# A nanobody against a bacterial HxlR-type helix-turn-helix protein

The starting design was a 118-residue nanobody (VHH) modelled against a bacterial HTH hxlR-type domain-containing protein, of which the sequence here may be a single domain. All structures and outcomes below came from computation, and none was measured in an experiment.

Target sequence: MLIITMLGDGPRRFNELKRMVNGVSQRMLTLSLRGLERDGLITRTVTPSTPPRVDYELTELGRSLLGTVSALSAWALENQGEIQKARTAFDASVQ

Starting nanobody: QVQLVETGGGLVQAGGSLRLSCATSGFTLSDYVNGWYRQAPGKERELVASILLDGDIVYADSVKGRFTISRDNAKNTISLEMNSLKPDDTAVYYCNIHDPGNDSDINWGQGTQVTVSS

The two are predicted to dock like this:
Amino acid sequence: MLIITMLGDGPRRFNELKRMVNGVSQRMLTLSLRGLERDGLITRTVTPSTPPRVDYELTELGRSLLGTVSALSAWALENQGEIQKARTAFDASVQ
Amino acid sequence: QVQLVETGGGLVQAGGSLRLSCATSGFTLSDYVNGWYRQAPGKERELVASILLDGDIVYADSVKGRFTISRDNAKNTISLEMNSLKPDDTAVYYCNIHDPGNDSDINWGQGTQVTVSS
Repeated sequence: MLIITMLGDGPRRFNELKRMVNGVSQRMLTLSLRGLERDGLITRTVTPSTPPRVDYELTELGRSLLGTVSALSAWALENQGEIQKARTAFDASVQ
Repeated sequence: QVQLVETGGGLVQAGGSLRLSCATSGFTLSDYVNGWYRQAPGKERELVASILLDGDIVYADSVKGRFTISRDNAKNTISLEMNSLKPDDTAVYYCNIHDPGNDSDINWGQGTQVTVSS
């Protein structure tokens, strides 16, 4: 979900994605990107420079998911106050 | 302390074979992009072969089918098997290990000379 959003403005290098997803390990990022590639949501382009450059970009399918993710995020932001009220009530009830 | 040391270079006749080895210390090789590069006199350093983080291998078009990169994680070595060598393969060959998550973490060996005579 987060990686799809990070690619919304165009292709990103591996190190850019790692910096944008603070605290993610290289292993977890590599596995996530491979899964997204397997699902047809992103493409990987390797440029044989010094050192090799690897870029990731949304496919058409991946870009269609970006709209769905954006709608979910908008819903979460719109309902944040109600969610926080519910959390507060729940936390108080377990005391 | 991190170190990269290339061995296996030398003089070989066209059509011959060489095996280069890069001994590394201070690295867990699978956490890095590993590669071999070469630089001929008067030319820029170019990629020969690389092993990416996910294990996929990239070769320069000029060496596909002739060169094979491999890695032995237990021995901390990166190897380049070079077959059907041509005079155009003459260059200094460098081992490289870099962290794709950190642009400043790029590590080069000292290089080993490969000379292919016609």

Residues are numbered sequentially along each chain, without an antibody numbering scheme.

The nanobody's CDR2 lay against helix and strand residues of the target. Binder L53 packed on target F14 and Q26, V58 rested on V46, and D54 and D56 formed salt bridges with R34 and R44. In CDR3, P100 touched target F14, while D103 paired with R13 and hydrogen-bonded to N15. Target Q26 made hydrogen bonds with binder D99 and the backbones of D31 and G101. A proline-rich target loop, including T50, P51 and P52, was held by H98 and I106 of CDR3 and by framework residues Y37, L47 and W108.

Each design was built on the best one so far, called the parent, and compared with it. Swaps always refer to the binder.

## Design 1: H98Y

With H98Y included, the binder was predicted to outbind the starting design. This CDR3 position packed on target P51 as either histidine or tyrosine. Aromatic rings stack well against proline, and the larger ring may have seated the loop differently. Binder S50 and L52 gained contact with target P52, and the L47 backbone hydrogen-bonded to T50. In exchange, I106 and W108 left the loop and D103 lost its bond to target N15. This design became the parent.

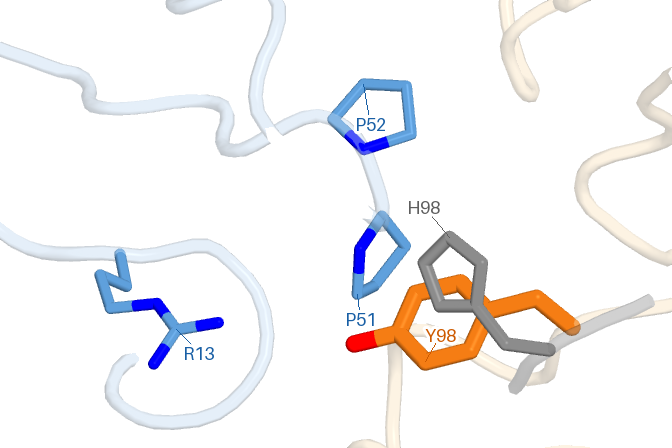
H98Y beside target R13, P51 and P52, with the old side chain in gray, the new one in orange and target residues in blue. Only one of the repeated predictions is pictured each time, with dashes for its possible hydrogen bonds; the discussion ignores those that don't recur across predictions.

## Design 2: P100T

Adding P100T was expected to make binding weaker. In the parent, this CDR3 proline packed on target F14 and Q26. The threonine version had no reliable modelled pose, so its contacts could not be read. Threonine may have given up proline's packing and rigidity without supplying anything in return. The swap was dropped.

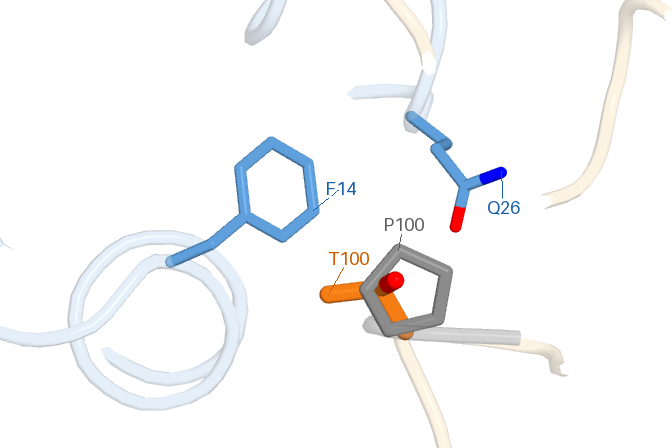
P100T with target F14 and Q26.

## Design 3: S30K

After S30K, the predicted affinity was about the same. Neither serine nor lysine at this CDR1 position kept a steady contact with the target, so the added charge probably sat in solvent. The parent kept its serine.

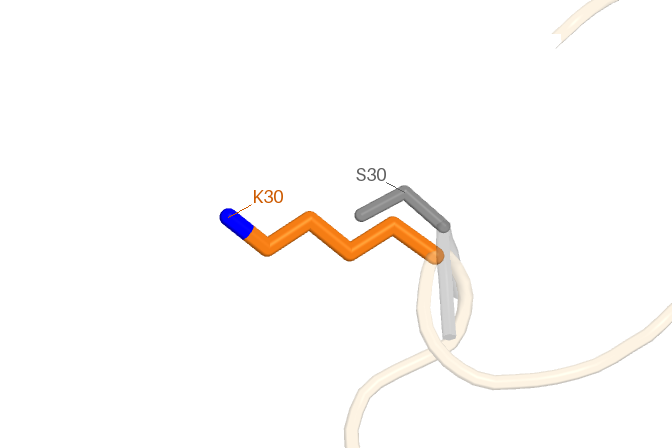
S30K, with no target residue near enough to be drawn.

## Design 4: Y98A

For Y98A, the computed binding verdict was unfavorable. Alanine still touched target P51, but the pose shifted. The binder lost the backbone hydrogen bonds from D31 to target Q26 and from L47 to T50, along with V58's packing on P48, while W108 returned to T50. A methyl group was apparently too small to position the loop as a ring did. Y98 stayed.

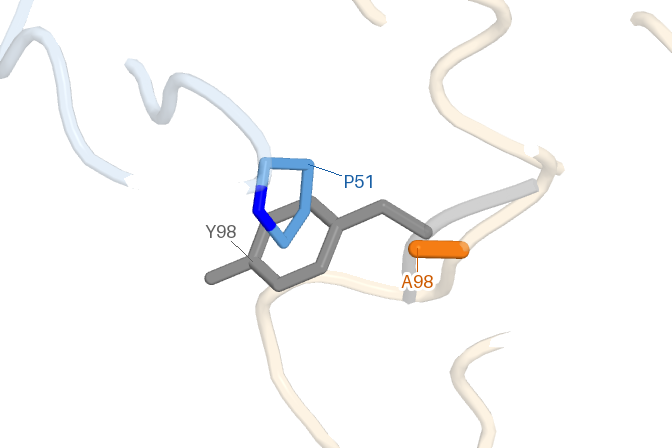
Y98A at target P51, with the old binder laid onto the new pose.

## Design 5: G101D

With G101D in place, the binder was predicted to fall far short of the parent. The CDR3 glycine had hydrogen-bonded through its backbone to target Q26, and the aspartate variant could not be placed with confidence. Glycine permits backbone shapes that other residues resist, so this version of the loop, with proline just before it, may have had trouble accepting a side chain. The swap was not kept.

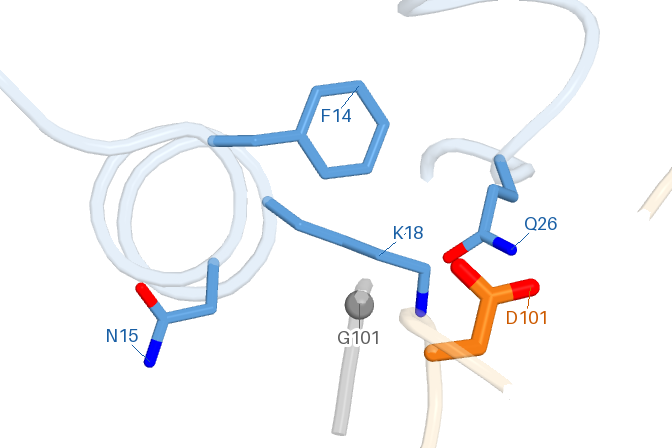
G101D near target F14, N15, K18 and Q26, with the variant laid onto the earlier design's pose.

## Design 6: P100E

Adding P100E was expected to tighten binding. Proline had only packed on target F14 and Q26. Glutamate lay along R13 and N15, hydrogen-bonded to the backbone of F14 and N15, and made a further bond to N15 through its own backbone. F14 and N15 begin a helix, where exposed amide groups welcome a carboxylate, so the glutamate plausibly acted as a cap.

Elsewhere, the backbones of binder S30 and L53 took over from D31 in bonding to target Q26, and D54 gained a hydrogen bond to Y56. Binder L47 lost its contacts with P48 and T50. This design, carrying H98Y and P100E, became the parent.

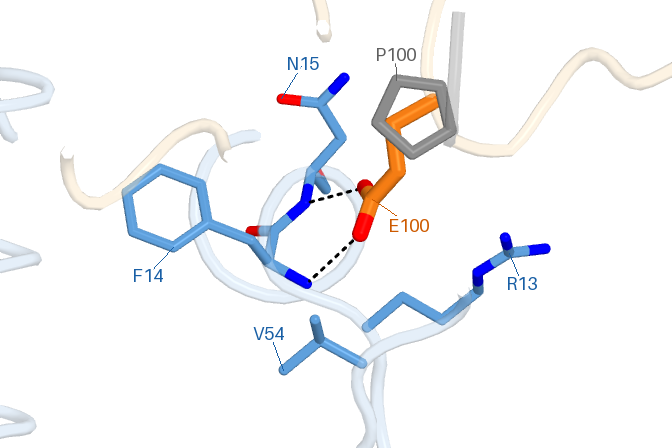
P100E with target R13, F14, N15 and V54, the old binder laid onto the new pose.

## Design 7: E100L

After E100L, the predicted affinity was much lower. Leucine packed on target F14 but could make none of glutamate's side-chain hydrogen bonds. The bonds from binder S30 and L53 to Q26 and from D54 to Y56 also disappeared. A new salt bridge from binder D31 to target R27 and extra packing by L47 and L52 did not make up for this. The result suggested that glutamate's value lay in its polar tip more than its bulk, and E100 was retained.

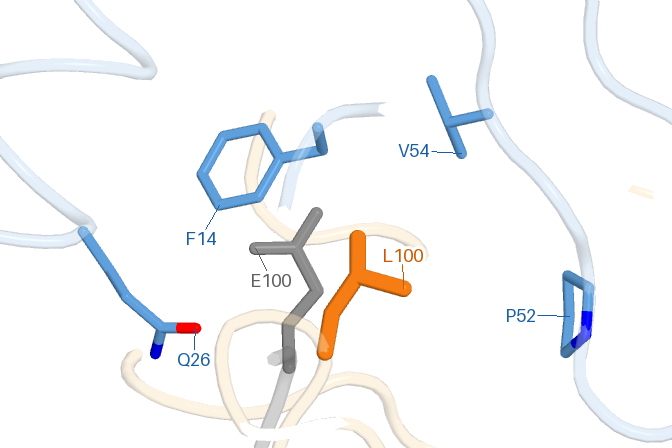
E100L with target F14, Q26, P52 and V54, the old binder laid onto the new pose.

## Design 8: G101Y

The modelled verdict on G101Y was strongly unfavorable. Glycine now only grazed target R13, whereas tyrosine packed on N15 and R19 and hydrogen-bonded to R19. Binder L52 and L53 added packing, and D103 paired with R13. However, three hydrogen bonds were lost: from the E100 backbone to target N15, from the D54 backbone to R34, and from Y98 to R13. The bulky ring may have disturbed its neighbors, though the contacts alone did not explain so large a drop. The parent was unchanged.

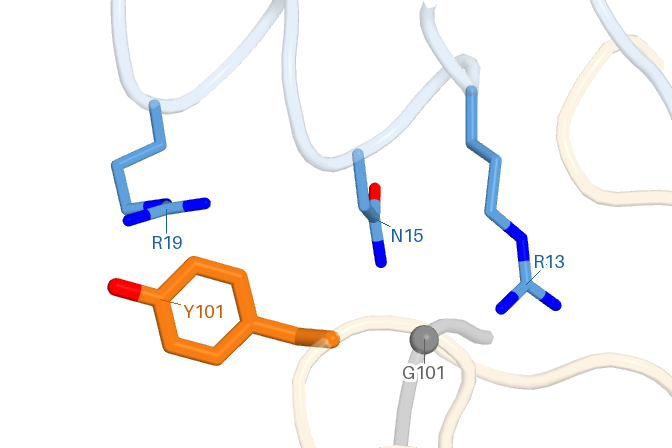
G101Y with target R13, N15 and R19.

## Design 9: V33F

Carrying V33F, the binder was predicted to underperform the parent by a wide margin. The CDR1 valine had no steady target contact, and phenylalanine reached target P52. Binder L47, L52 and V58 also gained contacts in or near that loop, but E100 lost its packing and its own backbone bond to N15. The ring may have tilted the binder toward the loop at the expense of the helix contact. V33 stayed.

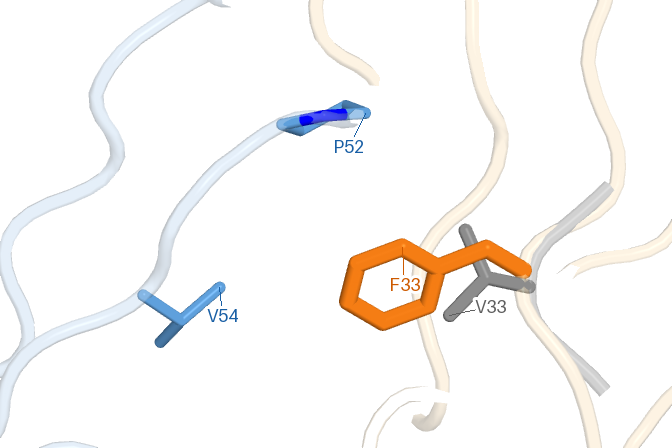
V33F with target P52 and V54, the old binder laid onto the new pose.

## Design 10: D54E, Y98H and G101D

Adding D54E, Y98H and G101D together was expected to make binding tighter. In CDR2, E54 kept all of aspartate's contacts: packing on target F14 and T30, a backbone bond to R34, a salt bridge with R44 and a hydrogen bond to Y56. H98 still packed on P51 but lacked tyrosine's bond to R13. D101, where glycine had hardly touched the target, packed on and hydrogen-bonded to N15 and formed a salt bridge with R19.

Binder D103 also paired with R13 and W108 met T50, while D56 lost its packing on R44 and E100 its own backbone bond to N15. No single swap could be credited. G101D alone had fared very poorly in design 5, so its effect seemed to depend on its surroundings, perhaps on having glutamate in place of proline at 100. All three swaps were carried forward.

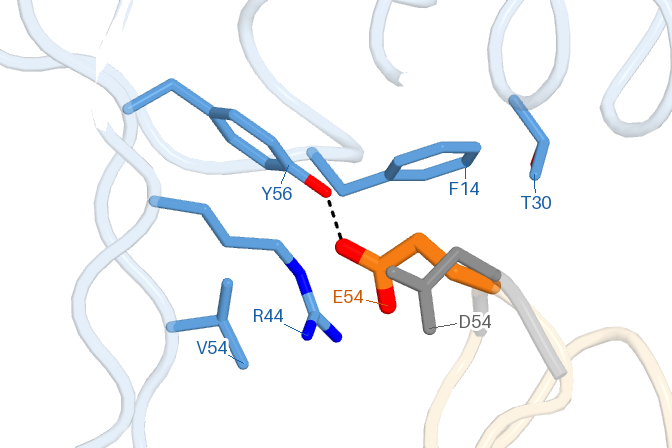
D54E with target F14, T30, R44, V54 and Y56.

## Design 11: L52M

After L52M, the computed affinity was lower. The CDR2 leucine had packed on target P52, and methionine reached both P52 and V54. Binder E54 and D56 also gained packing on R44, and D56 a salt bridge with R34. These gains did not explain the decline, although a more flexible side chain can cost more to hold in place. L52 was kept.

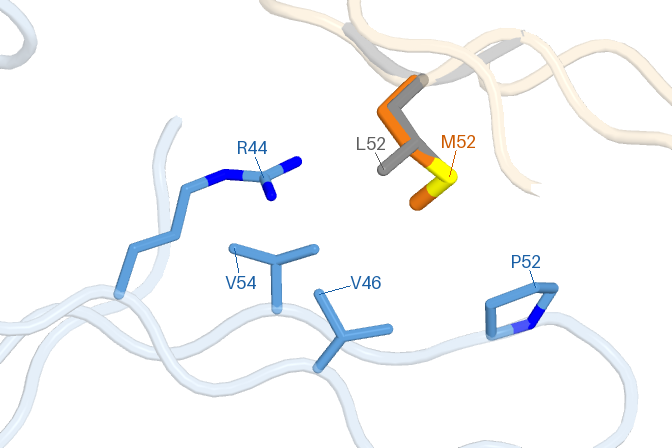
L52M with target R44, V46, P52 and V54.

## Design 12: S30D, E54D and E100P

For S30D, E54D and E100P combined, the predicted verdict was very unfavorable. D30 preserved the backbone bond to target Q26. The shorter D54 lost contact with T30 but kept its polar partners, and binder D56 gained packing on R44. P100 merely packed on target N15, giving up R13 and the hydrogen bonds to the F14 and N15 backbone. Losing that cap was a likely contributor, in line with designs 6 and 7, but the swaps were not separated here. None was kept.

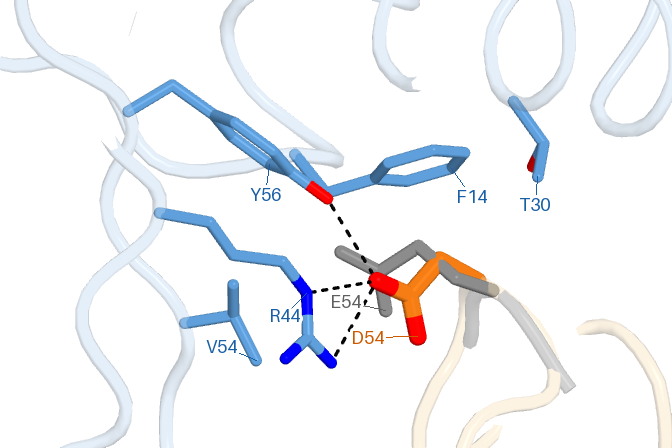
E54D with target F14, T30, R44, V54 and Y56.

## Design 13: S50I, L53S and D103F

With S50I, L53S and D103F included, the binder was predicted to trail the parent badly. In the parent, S50 had touched target P52, L53 had packed on F14 and bonded through its backbone to Q26, and D103 had paired with R13. No dependable pose emerged for the variant. Shrinking the hydrophobic partner of F14, removing a salt bridge or crowding P52 could each have contributed. The parent stood.

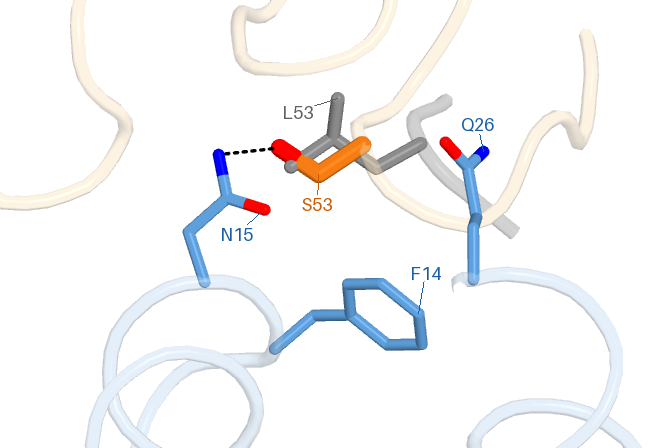
L53S with target F14, N15 and Q26.

## Design 14: L53R, H98R and D101E

Adding L53R, H98R and D101E was expected to weaken binding greatly. The swaps replaced the binder's partners for target F14, for P51, and for N15 and R19, and the model found no convincing arrangement. Two new arginines may have been repelled by an already arginine-rich surface, while glutamate kept the charge at 101 but changed its reach. Their separate effects were unknown, and all were discarded.

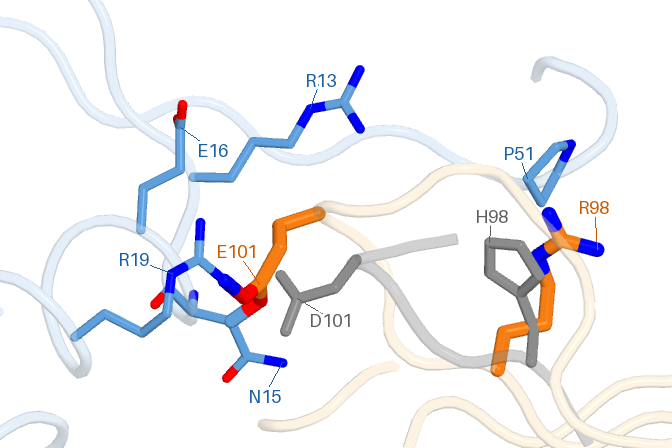
D101E and H98R with target R13, N15, E16, R19 and P51.

## Design 15: S30K

After S30K on this later parent, the predicted affinity was essentially unchanged. Position 30 now bonded to target Q26, but through its backbone, which lysine supplied just as serine did. The side chain again seemed to matter little, and the parent kept S30.

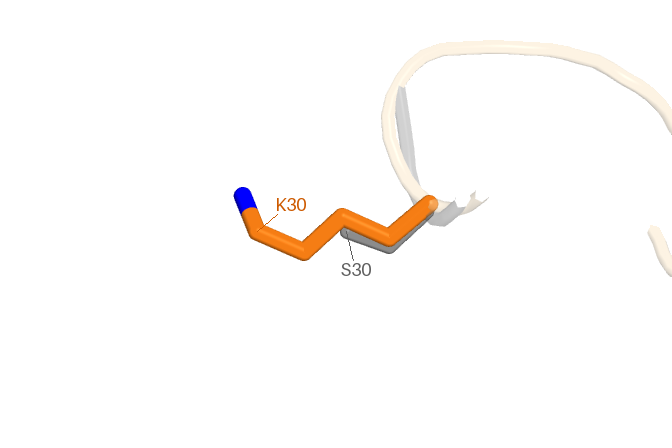
S30K, with no target residue within drawing distance.

## Design 16: D31H, L53K and D101Y

The computed verdict on D31H, L53K and D101Y was heavily unfavorable. D31 had only brushed target Q26, whereas L53 had covered F14 and D101 had engaged N15 and R19. The variant's pose was too uncertain to interpret. Putting a charge beside F14 and removing the acid opposite R19 were both plausible causes, but neither was isolated. The swaps were dropped.

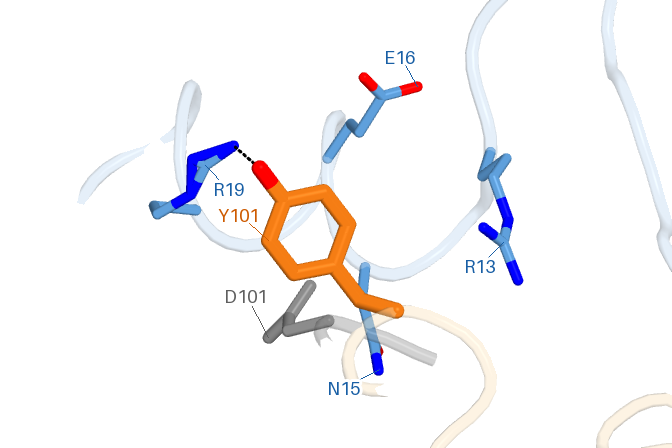
D101Y with target R13, N15, E16 and R19.

## The final design

The best overall was design 10. It differed from the start by D54E, P100E and G101D, since position 98 had returned to histidine. It was predicted to bind far better than the starting nanobody, with moderate confidence in the modelled interface.

Final nanobody: QVQLVETGGGLVQAGGSLRLSCATSGFTLSDYVNGWYRQAPGKERELVASILLEGDIVYADSVKGRFTISRDNAKNTISLEMNSLKPDDTAVYYCNIHDEDNDSDINWGQGTQVTVSS

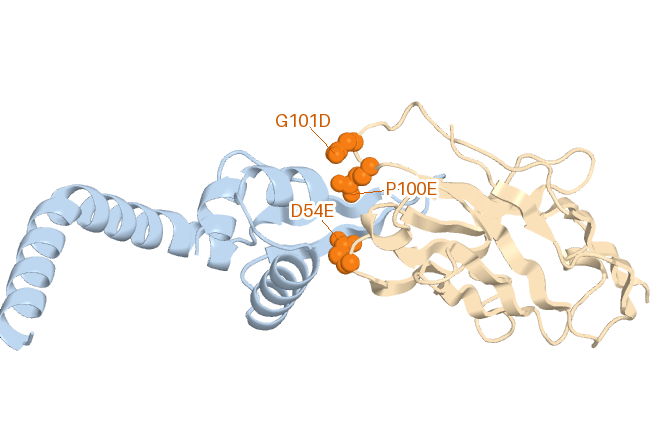
The whole final complex, with the target in pale blue, the binder in pale orange and side chains that differ from the start as orange spheres.

## What this target wants from a binder

The predictions favored acidic side chains facing the target's arginines and the start of its F14 helix. The clearest case was binder E100, which bonded to the backbone of target F14 and N15 and was preferred over proline, threonine and leucine. Beside it, D101 engaged N15 and R19, and D103 paired with R13. Aspartate at 101 was favored only together with E54, H98 and E100. In CDR2, E54 and D56 met target R44, and E54 also reached T30, R34 and Y56.

The models also favored compact packing around these charges: binder L53 on target F14, a histidine or tyrosine ring at 98 on P51, and leucine over methionine at 52 against P52. Binder L47 and S50 added to the contact with P52, and framework Y37 and W108 held T50. Position 30 bonded to Q26 through its backbone and accepted either serine or lysine.

The predictions argued against large aromatics at 33 and 101, alanine at 98, and losing the carboxylate at 100. Every design with a polar or basic residue at 53 also fared very poorly, though always alongside other swaps. Extra contacts alone were a poor guide, since G101Y, V33F and L52M each touched more of the target and were all predicted to bind more weakly.